A leucine on a β-strand, next to a short helix, marks the site we are looking at: side chains from two loops of our starting nanobody converge on it. It belongs to uS8, a protein of the bacterial small ribosomal subunit. Every structure and outcome here comes from computer prediction, and none from the bench.

Here is the target: MTDPIADFLTRIRNATTAQHRWVEIPASKLKARIALILKTKGYIKDFILVEDGKQGMLRLYLKYLSDGRLEFSQPHRGY

And here is the starting nanobody: QVQLQESGGGLVQAGGSLRLSCAASERLSRLNSMGWFRQAPGREREFLAQILIKYGIPYYAESVKDRTTISRDNAKNTVYLEMNNLNADDTGIYFCAAKKGNFGPGSEEYAYWGQGTQVTVSS

Co-folded model of the target and the binder:
Amino acid sequence: MTDPIADFLTRIRNATTAQHRWVEIPASKLKARIALILKTKGYIKDFILVEDGKQGMLRLYLKYLSDGRLEFSQPHRGY
Amino acid sequence: QVQLQESGGGLVQAGGSLRLSCAASERLSRLNSMGWFRQAPGREREFLAQILIKYGIPYYAESVKDRTTISRDNAKNTVYLEMNNLNADDTGIYFCAAKKGNFGPGSEEYAYWGQGTQVTVSS
Repeated sequence: MTDPIADFLTRIRNATTAQHRWVEIPASKLKARIALILKTKGYIKDFILVEDGKQGMLRLYLKYLSDGRLEFSQPHRGY
Repeated sequence: QVQLQESGGGLVQAGGSLRLSCAASERLSRLNSMGWFRQAPGREREFLAQILIKYGIPYYAESVKDRTTISRDNAKNTVYLEMNNLNADDTGIYFCAAKKGNFGPGSEEYAYWGQGTQVTVSS
């Protein structure tokens, strides 16, 4: 059995290491749920579902925190 | 061009439930996402819920997630919003909206909107 979550995270990690702006991964319901969580928690900028006439692709827009600022993410609420 | 029509609005008692429908003019499978918004008089439009059509994965605004359900019926080309335990603050015009096609970064805006349906909660 292939571990689809490990593969998913590996592809994100590899794309981040290569400093790509986005990564495309074969779509699935599980991966889409994970992508939503990543967006909600601020680990990626966004994701979209790219229709290709087959299962589709998830395109995750990567977020780099090297400057320490989250200028394109949600501001932190002070609670 | 996608046309959306809301229905199911009207007068509801406090503590009751609303169940709205949004019929799309084409198959839901041709859409990326559909969502529900509302607008009370004198206030900005407020996001309530979104559903990613292909997988049926819902996403809810934090303020309403504990009493709200979004769902779809592909056979009827319809998306539903159910909200329970209504109060006067839920009064407003409820809008259905849709995204279609593939979008690049920053293109999350809903391009297609219904006319809206009035929901009034009496106390």

Numbering is sequential along each chain, with no antibody scheme. That leucine is the target's Leu49. From the binder's CDR1, Asn32 hydrogen-bonds to its backbone. From CDR2, Lys54 lies against it and forms a salt bridge with target Glu51, while Tyr55, Ile57 and Tyr59 line the helix. CDR3 reaches target Val50, Glu51 and Tyr61.

We compare each mutant with the template, the best design so far. Edits, always in the binder, carry forward only when a mutant ranks better.

## Mutant 1

With Y55F in CDR2, and N102F and G104A in CDR3, the ranking is essentially unchanged. Phe55 keeps the ring's packing but, lacking a hydroxyl, loses the hydrogen bond to the backbone of target Ser28. Phe102 trades target Val50 and a hydrogen bond to Glu51 for packing on Ile48 and Tyr61, while Ala104 makes no lasting contact. Gains and losses may cancel.

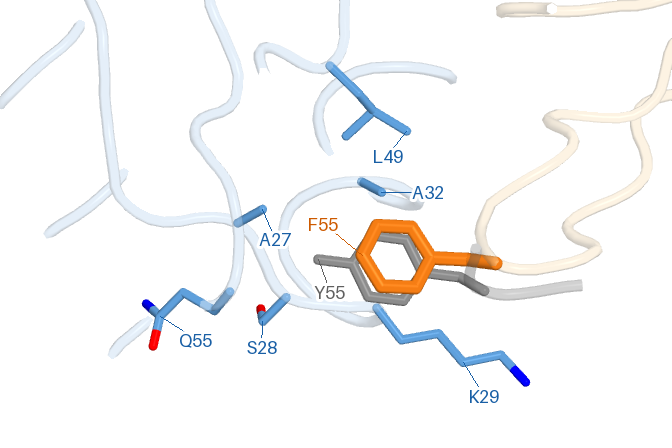
Y55F near target Ser28, Lys29, Ala32 and Leu49, with the old side chain gray, the new one orange and target residues blue. Dashes in these pictures mark polar contacts in a single prediction; the text counts only contacts that most of the models share.

## Mutant 2

N102G and F103M, both in CDR3, outperform the template in silico. Gly102 gives up the hold on target Val50 and Glu51. But where Phe103 only grazed the surface, Met103 lies along target Phe47, Ile48 and Leu49, with backbone hydrogen bonds to Asp46 and Phe47. The binder's Gly104 also bonds to Asp46, and Pro105 meets target Thr40. A flexible glycine and a slender, nonpolar methionine plausibly let the loop settle against the strand. Both edits enter the template.

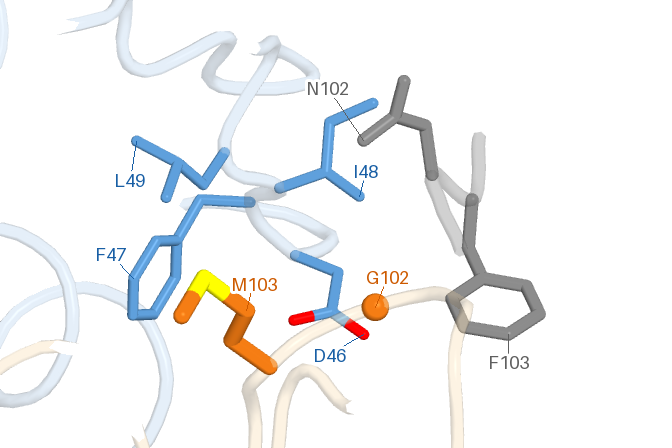
F103M and N102G beside target Asp46 to Leu49, with the old binder laid onto the new pose.

## Mutant 3

G104D ranks worse. The backbone hydrogen bond from Gly104 to target Asp46 disappears, and the aspartate finds no steady partner. The pose shifts: the binder's Asn32 and Leu52 gain contacts around target Leu49, but Met103 loses its hydrogen bonds and its packing on Phe47. Repulsion from Asp46 could be unsettling the loop.

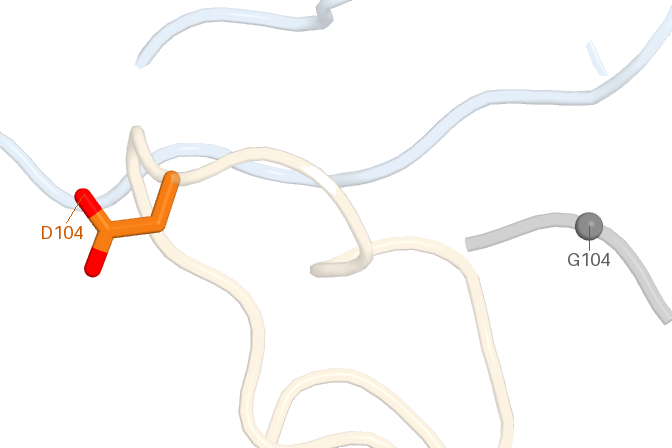
G104D, with the old binder laid onto the new pose and no target residue close enough to draw.

## Mutant 4

Next come K54S and G104Y, which rank far worse. No reliable pose emerges, so we can only reason from the template. Serine is too short and uncharged to replace Lys54 against target Leu49 and Glu51, and tyrosine adds bulk where CDR3 approaches Asp46. Either could be responsible.

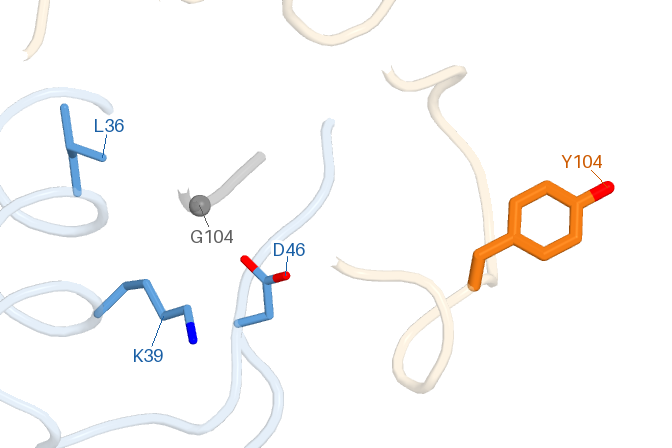
G104Y near target Leu36, Lys39 and Asp46, with the mutant laid onto the template's pose.

## Mutant 5

The CDR2 pair I57V and P58L underperforms badly in silico, leaving the binder's placement uncertain. In the template, Ile57 rests on the target helix at Lys29, Ala32 and Arg33, while Pro58 just brushes Leu36. Shortening one and removing the other's backbone constraint may loosen the loop.

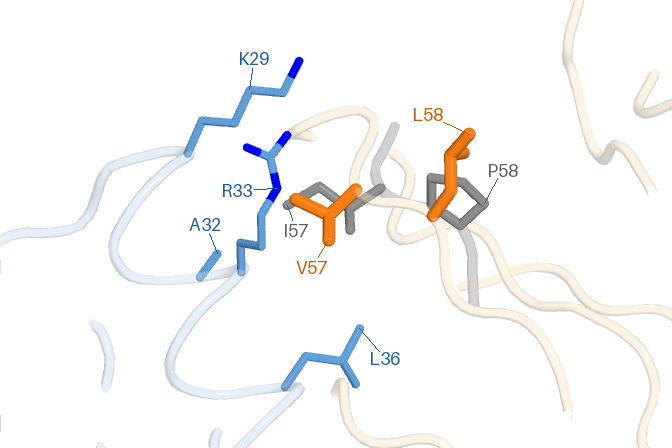
I57V and P58L near target Lys29, Ala32, Arg33 and Leu36.

## Mutant 6

L31F and N32S in CDR1, together with M103F, rank worse. Neither CDR1 position holds the target, before or after. Phe103 keeps only target Ile48, losing methionine's other packing and its backbone hydrogen bonds, and Pro105 leaves target Thr40. The rigid ring is the likely culprit, though it is not tested alone.

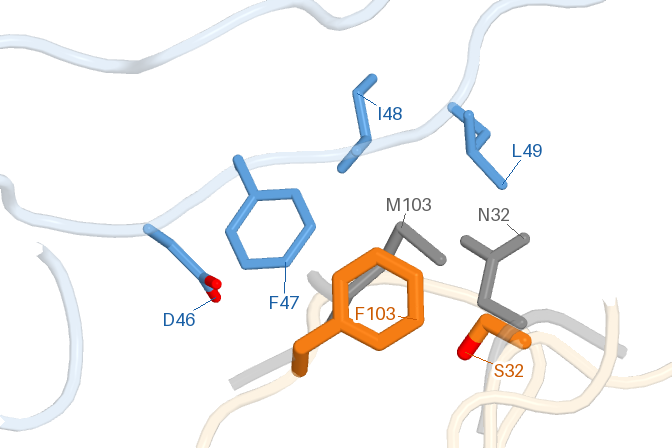
M103F and N32S beside target Asp46 to Leu49.

## Mutant 7

On its own, P58R ranks worse. Arginine, like proline, hardly reaches target Leu36, and the loss appears elsewhere, as the binder's Pro105 parts from target Thr40. Proline may matter for loop shape more than for contact.

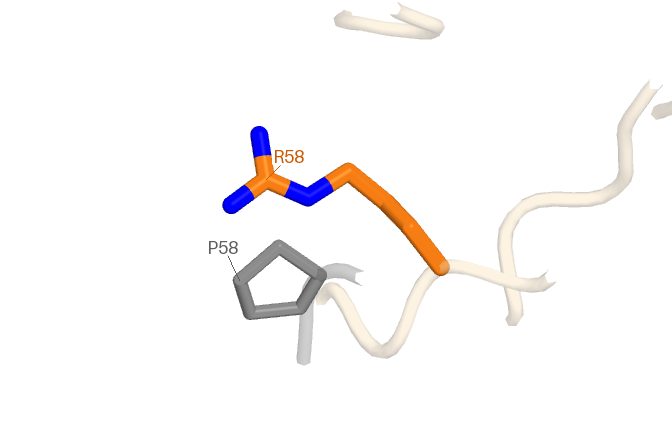
P58R, with no target residue close enough to draw.

## Mutant 8

Combine Y55G, M103F and E109D, and the design ranks far worse, with no dependable pose. Glycine removes the ring that covers target Ser28, Lys29 and Ala32, while phenylalanine replaces the methionine on the strand. Glu109 in CDR3 has no steady contact to lose, so suspicion falls on the other two edits.

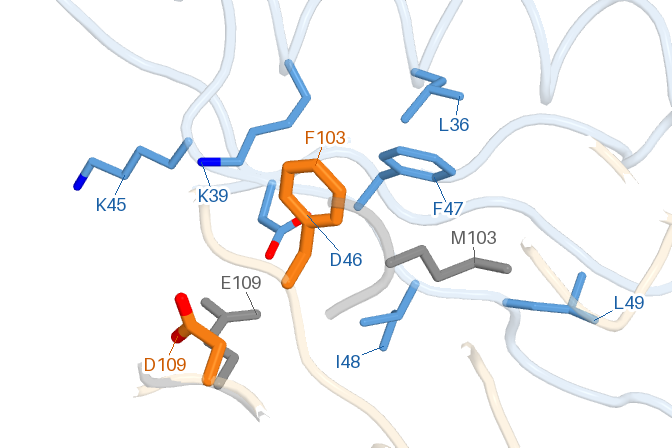
M103F and E109D, with target Lys39 and Lys45 to Leu49 in view and the mutant laid onto the template's pose.

## Mutant 9

L52W with E109G underperforms in silico, and the pose is again uncertain. The template's Leu52, in CDR2, sits against target Phe47, where tryptophan may be too large. Glycine at 109 removes no steady contact but could loosen CDR3.

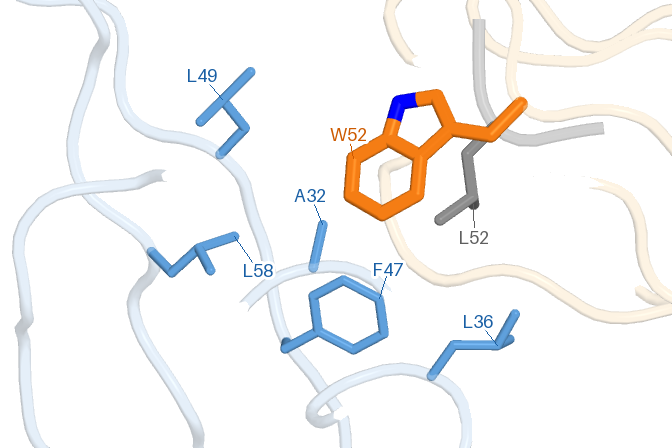
L52W near target Ala32, Leu36, Phe47 and Leu49.

## Mutant 10

Now I57V comes alone, and it ranks worse. Valine still touches target Lys29 and Arg33 but no longer reaches Ala32. Alanine's small side chain leaves room on the helix that isoleucine's extra carbon seems to fill.

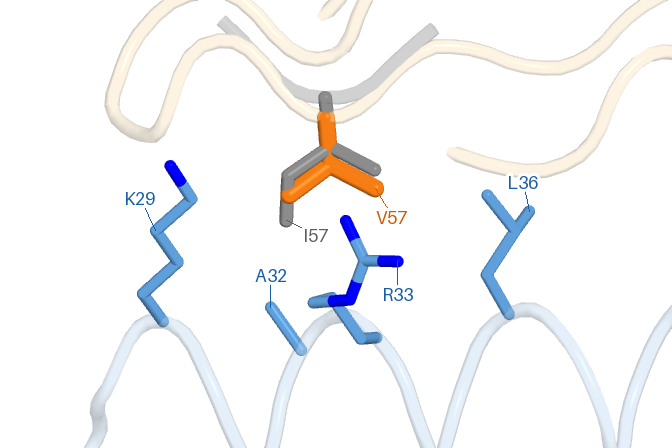
I57V against target Lys29, Ala32, Arg33 and Leu36.

## Mutant 11

L52Q also ranks worse, without a trustworthy pose. Glutamine is close to leucine in size, but brings a polar amide to the spot facing target Phe47. This suggests the position needs a nonpolar side chain.

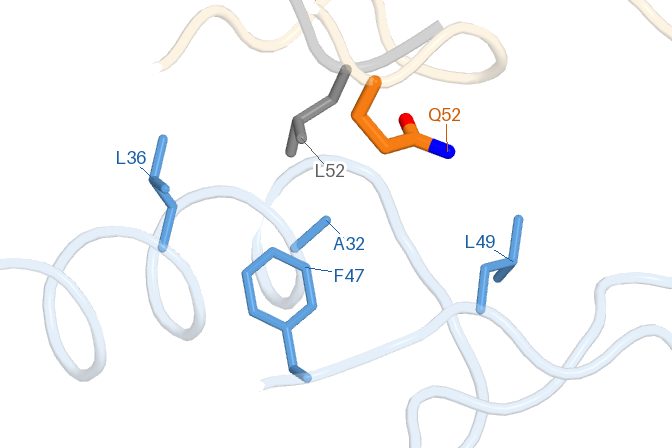
L52Q near target Ala32, Leu36, Phe47 and Leu49.

## Mutant 12

L31F, this time by itself, ranks better. Neither leucine nor phenylalanine at this CDR1 position steadily touches the target, so the contacts do not explain the gain. Phe31 joins the template.

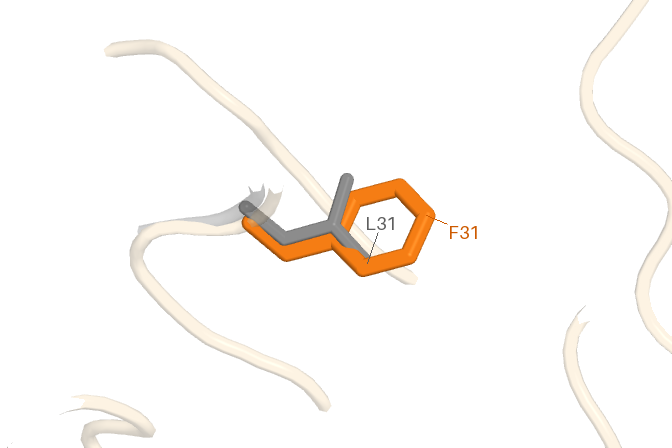
L31F, with no target residue close enough to draw.

## Mutant 13

Y55V, G101Q and G104R together rank far worse, and the binder cannot be placed with confidence. Valine offers the target helix much less surface than Tyr55 does. The other edits put long side chains on CDR3, where Gly101 skims target Ile48 and Gly104 bonds to Asp46. We cannot separate their effects.

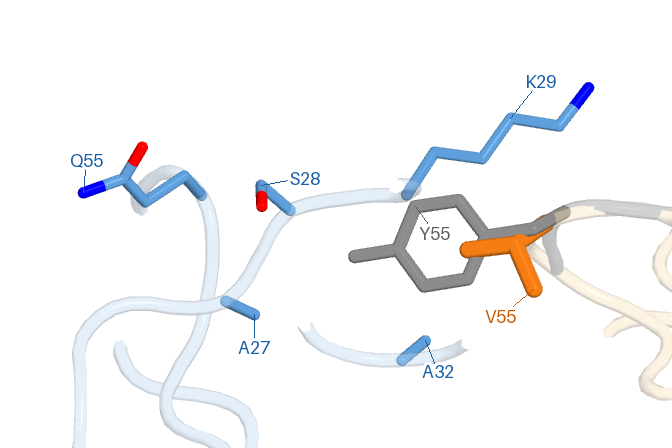
Y55V near target Ser28, Lys29 and Ala32, with the mutant laid onto the template's pose.

## Mutant 14

The combination of Y55E, I57V and G102P underperforms heavily in silico and yields no reliable pose. Glutamate puts a charge where a ring covers target Ala32, and valine is already unfavorable alone. Proline could also stiffen CDR3 where Gly102 passes target Asp46 to Ile48.

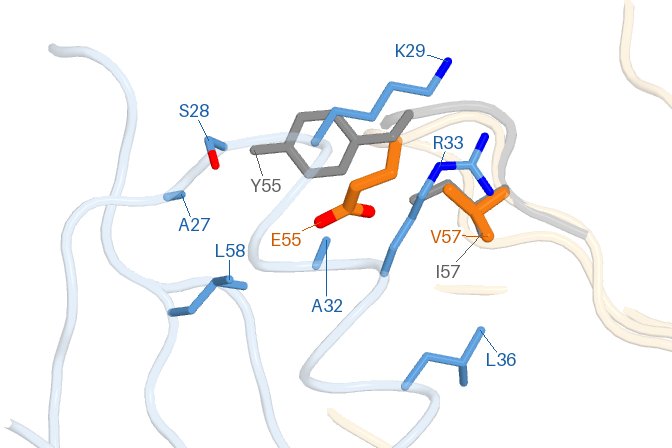
Y55E and I57V near target Ser28, Lys29, Ala32 and Arg33, with the mutant laid onto the template's pose.

## Mutant 15

Three CDR2 edits, L52F, K54R and I57G, rank far worse, with the pose unresolved. Phenylalanine adds bulk against target Phe47, and arginine keeps the charge but changes the shape beside Leu49 and Gln55. Glycine removes the side chain that covers target Ala32, a likely cost given the valine result.

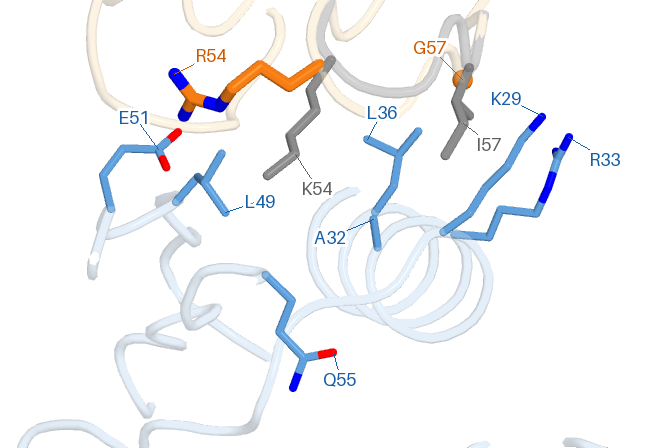
K54R and I57G near target Ala32, Arg33, Leu49 and Glu51, with the mutant laid onto the template's pose.

## Mutant 16

G104D returns, now in the template carrying Phe31, and ranks far worse. The pose shifts, with Asp104 leaving target Asp46 for a salt bridge with Arg21. The binder's Lys99 pairs with Asp46 instead, and Asn32 and Tyr59 gain packing. But Met103 comes away from target Phe47 and Ile48, and the new contacts apparently cannot compensate.

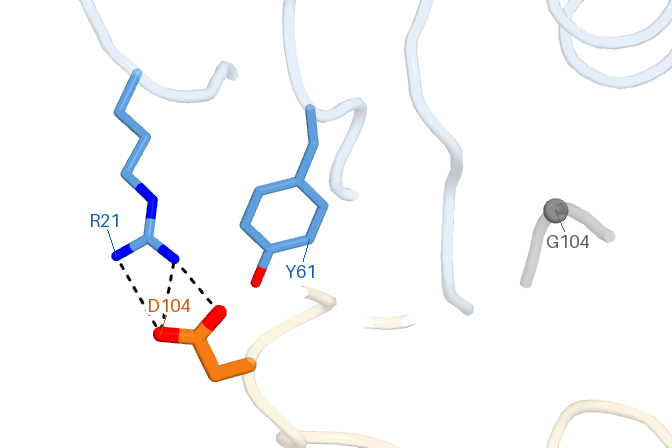
G104D near target Arg21 and Tyr61, with the old binder laid onto the new pose.

## Mutant 17

With S33V in CDR1 and P105T in CDR3 alongside it, G104D gives a mutant that outperforms the template in silico. Asp104 now forms a salt bridge with target Lys39, although it sits near the like charge of Asp46. Met103 keeps its packing on Phe47 and its bond to Asp46, and gains Lys39, while giving up Ile48, Leu49 and the backbone bond with Phe47. The binder's Leu52 and Tyr55 pick up target Leu49.

Val33 and Thr105 make no steady contact, and proline's packing on target Thr40 is gone. Since G104D alone ranks far worse, its companions matter; perhaps removing proline lets the aspartate turn toward Lys39. All three edits carry forward.

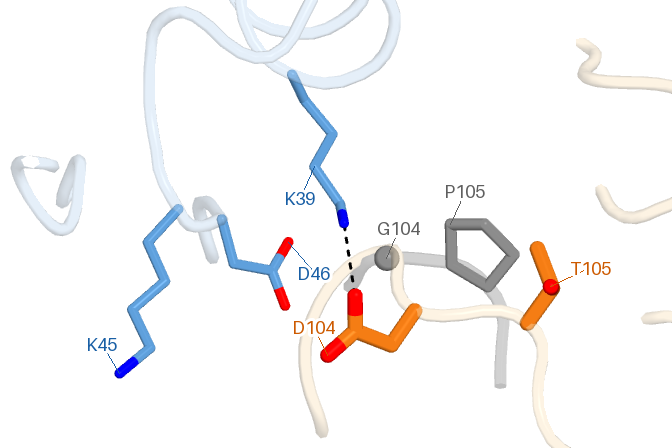
G104D and P105T near target Lys39, Lys45 and Asp46, with the old binder laid onto the new pose.

## Mutant 18

D104L ranks worse. Leucine lies against target Asp46 with no charge conflict, but the salt bridge to Lys39 is lost, as is Met103's packing on that lysine. In this loop, the attraction seems to outweigh the nearby repulsion.

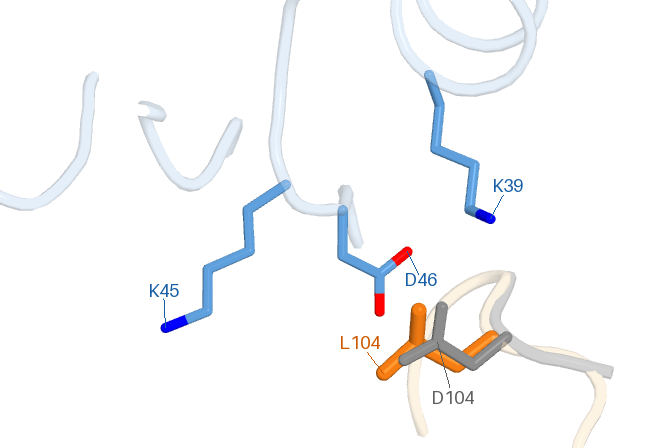
D104L near target Lys39, Lys45 and Asp46.

## Mutant 19

N32W, Y55T and M103Y rank far worse, and no convincing pose remains. Tryptophan adds bulk where Asn32 grazes target Ile48 and Leu49. Threonine cannot span Ser28 to Leu49 as Tyr55 does, and tyrosine replaces the pliable methionine against target Lys39 and Phe47. Any of these could contribute.

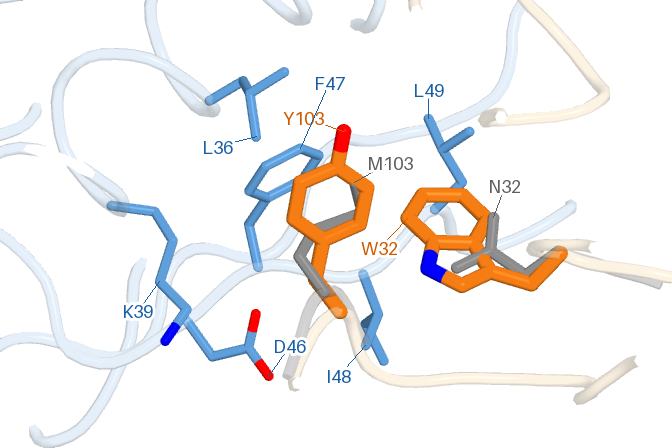
M103Y and N32W near target Lys39 and Asp46 to Leu49, with the mutant laid onto the template's pose.

## What the target wants

The best design is mutant 17, which carries L31F, S33V, N102G, F103M, G104D and P105T. It ranks far better than the start, with a predicted interface of moderate confidence.

Its sequence is: QVQLQESGGGLVQAGGSLRLSCAASERLSRFNVMGWFRQAPGREREFLAQILIKYGIPYYAESVKDRTTISRDNAKNTVYLEMNNLNADDTGIYFCAAKKGGMDTGSEEYAYWGQGTQVTVSS

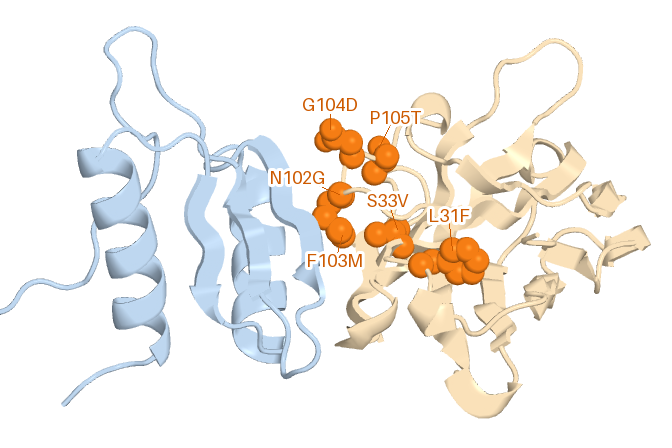
The final complex, with the target pale blue, the binder pale orange and side chains that differ from the start as orange spheres.

The predictions favor leaving CDR2 as it begins. Leu52 supplies a medium-sized nonpolar side chain for target Phe47 and Leu49, and Ile57 has the reach for Ala32. Lys54 crosses Leu49 to pair with Glu51, although it is never edited alone. Position 55 appears to need an aromatic ring, with the hydroxyl less clearly important. Pro58 is worth keeping, and the untested Tyr59 rests on target Thr40.

In CDR3, they favor glycine at 102 with a flexible methionine at 103, lying on target Phe47 with its backbone bonded to Asp46. Aspartate at 104 suits target Lys39, but ranks better only in the company of Val33 and Thr105. Phe31 helps for reasons the contacts do not reveal.

They argue against polar or oversized residues at 52, shorter ones at 57, losing the ring at 55 and putting a ring at 103, though several of these warnings rest on combined edits. They also disfavor gaining a salt bridge at the price of pulling Met103 off the target's Phe47.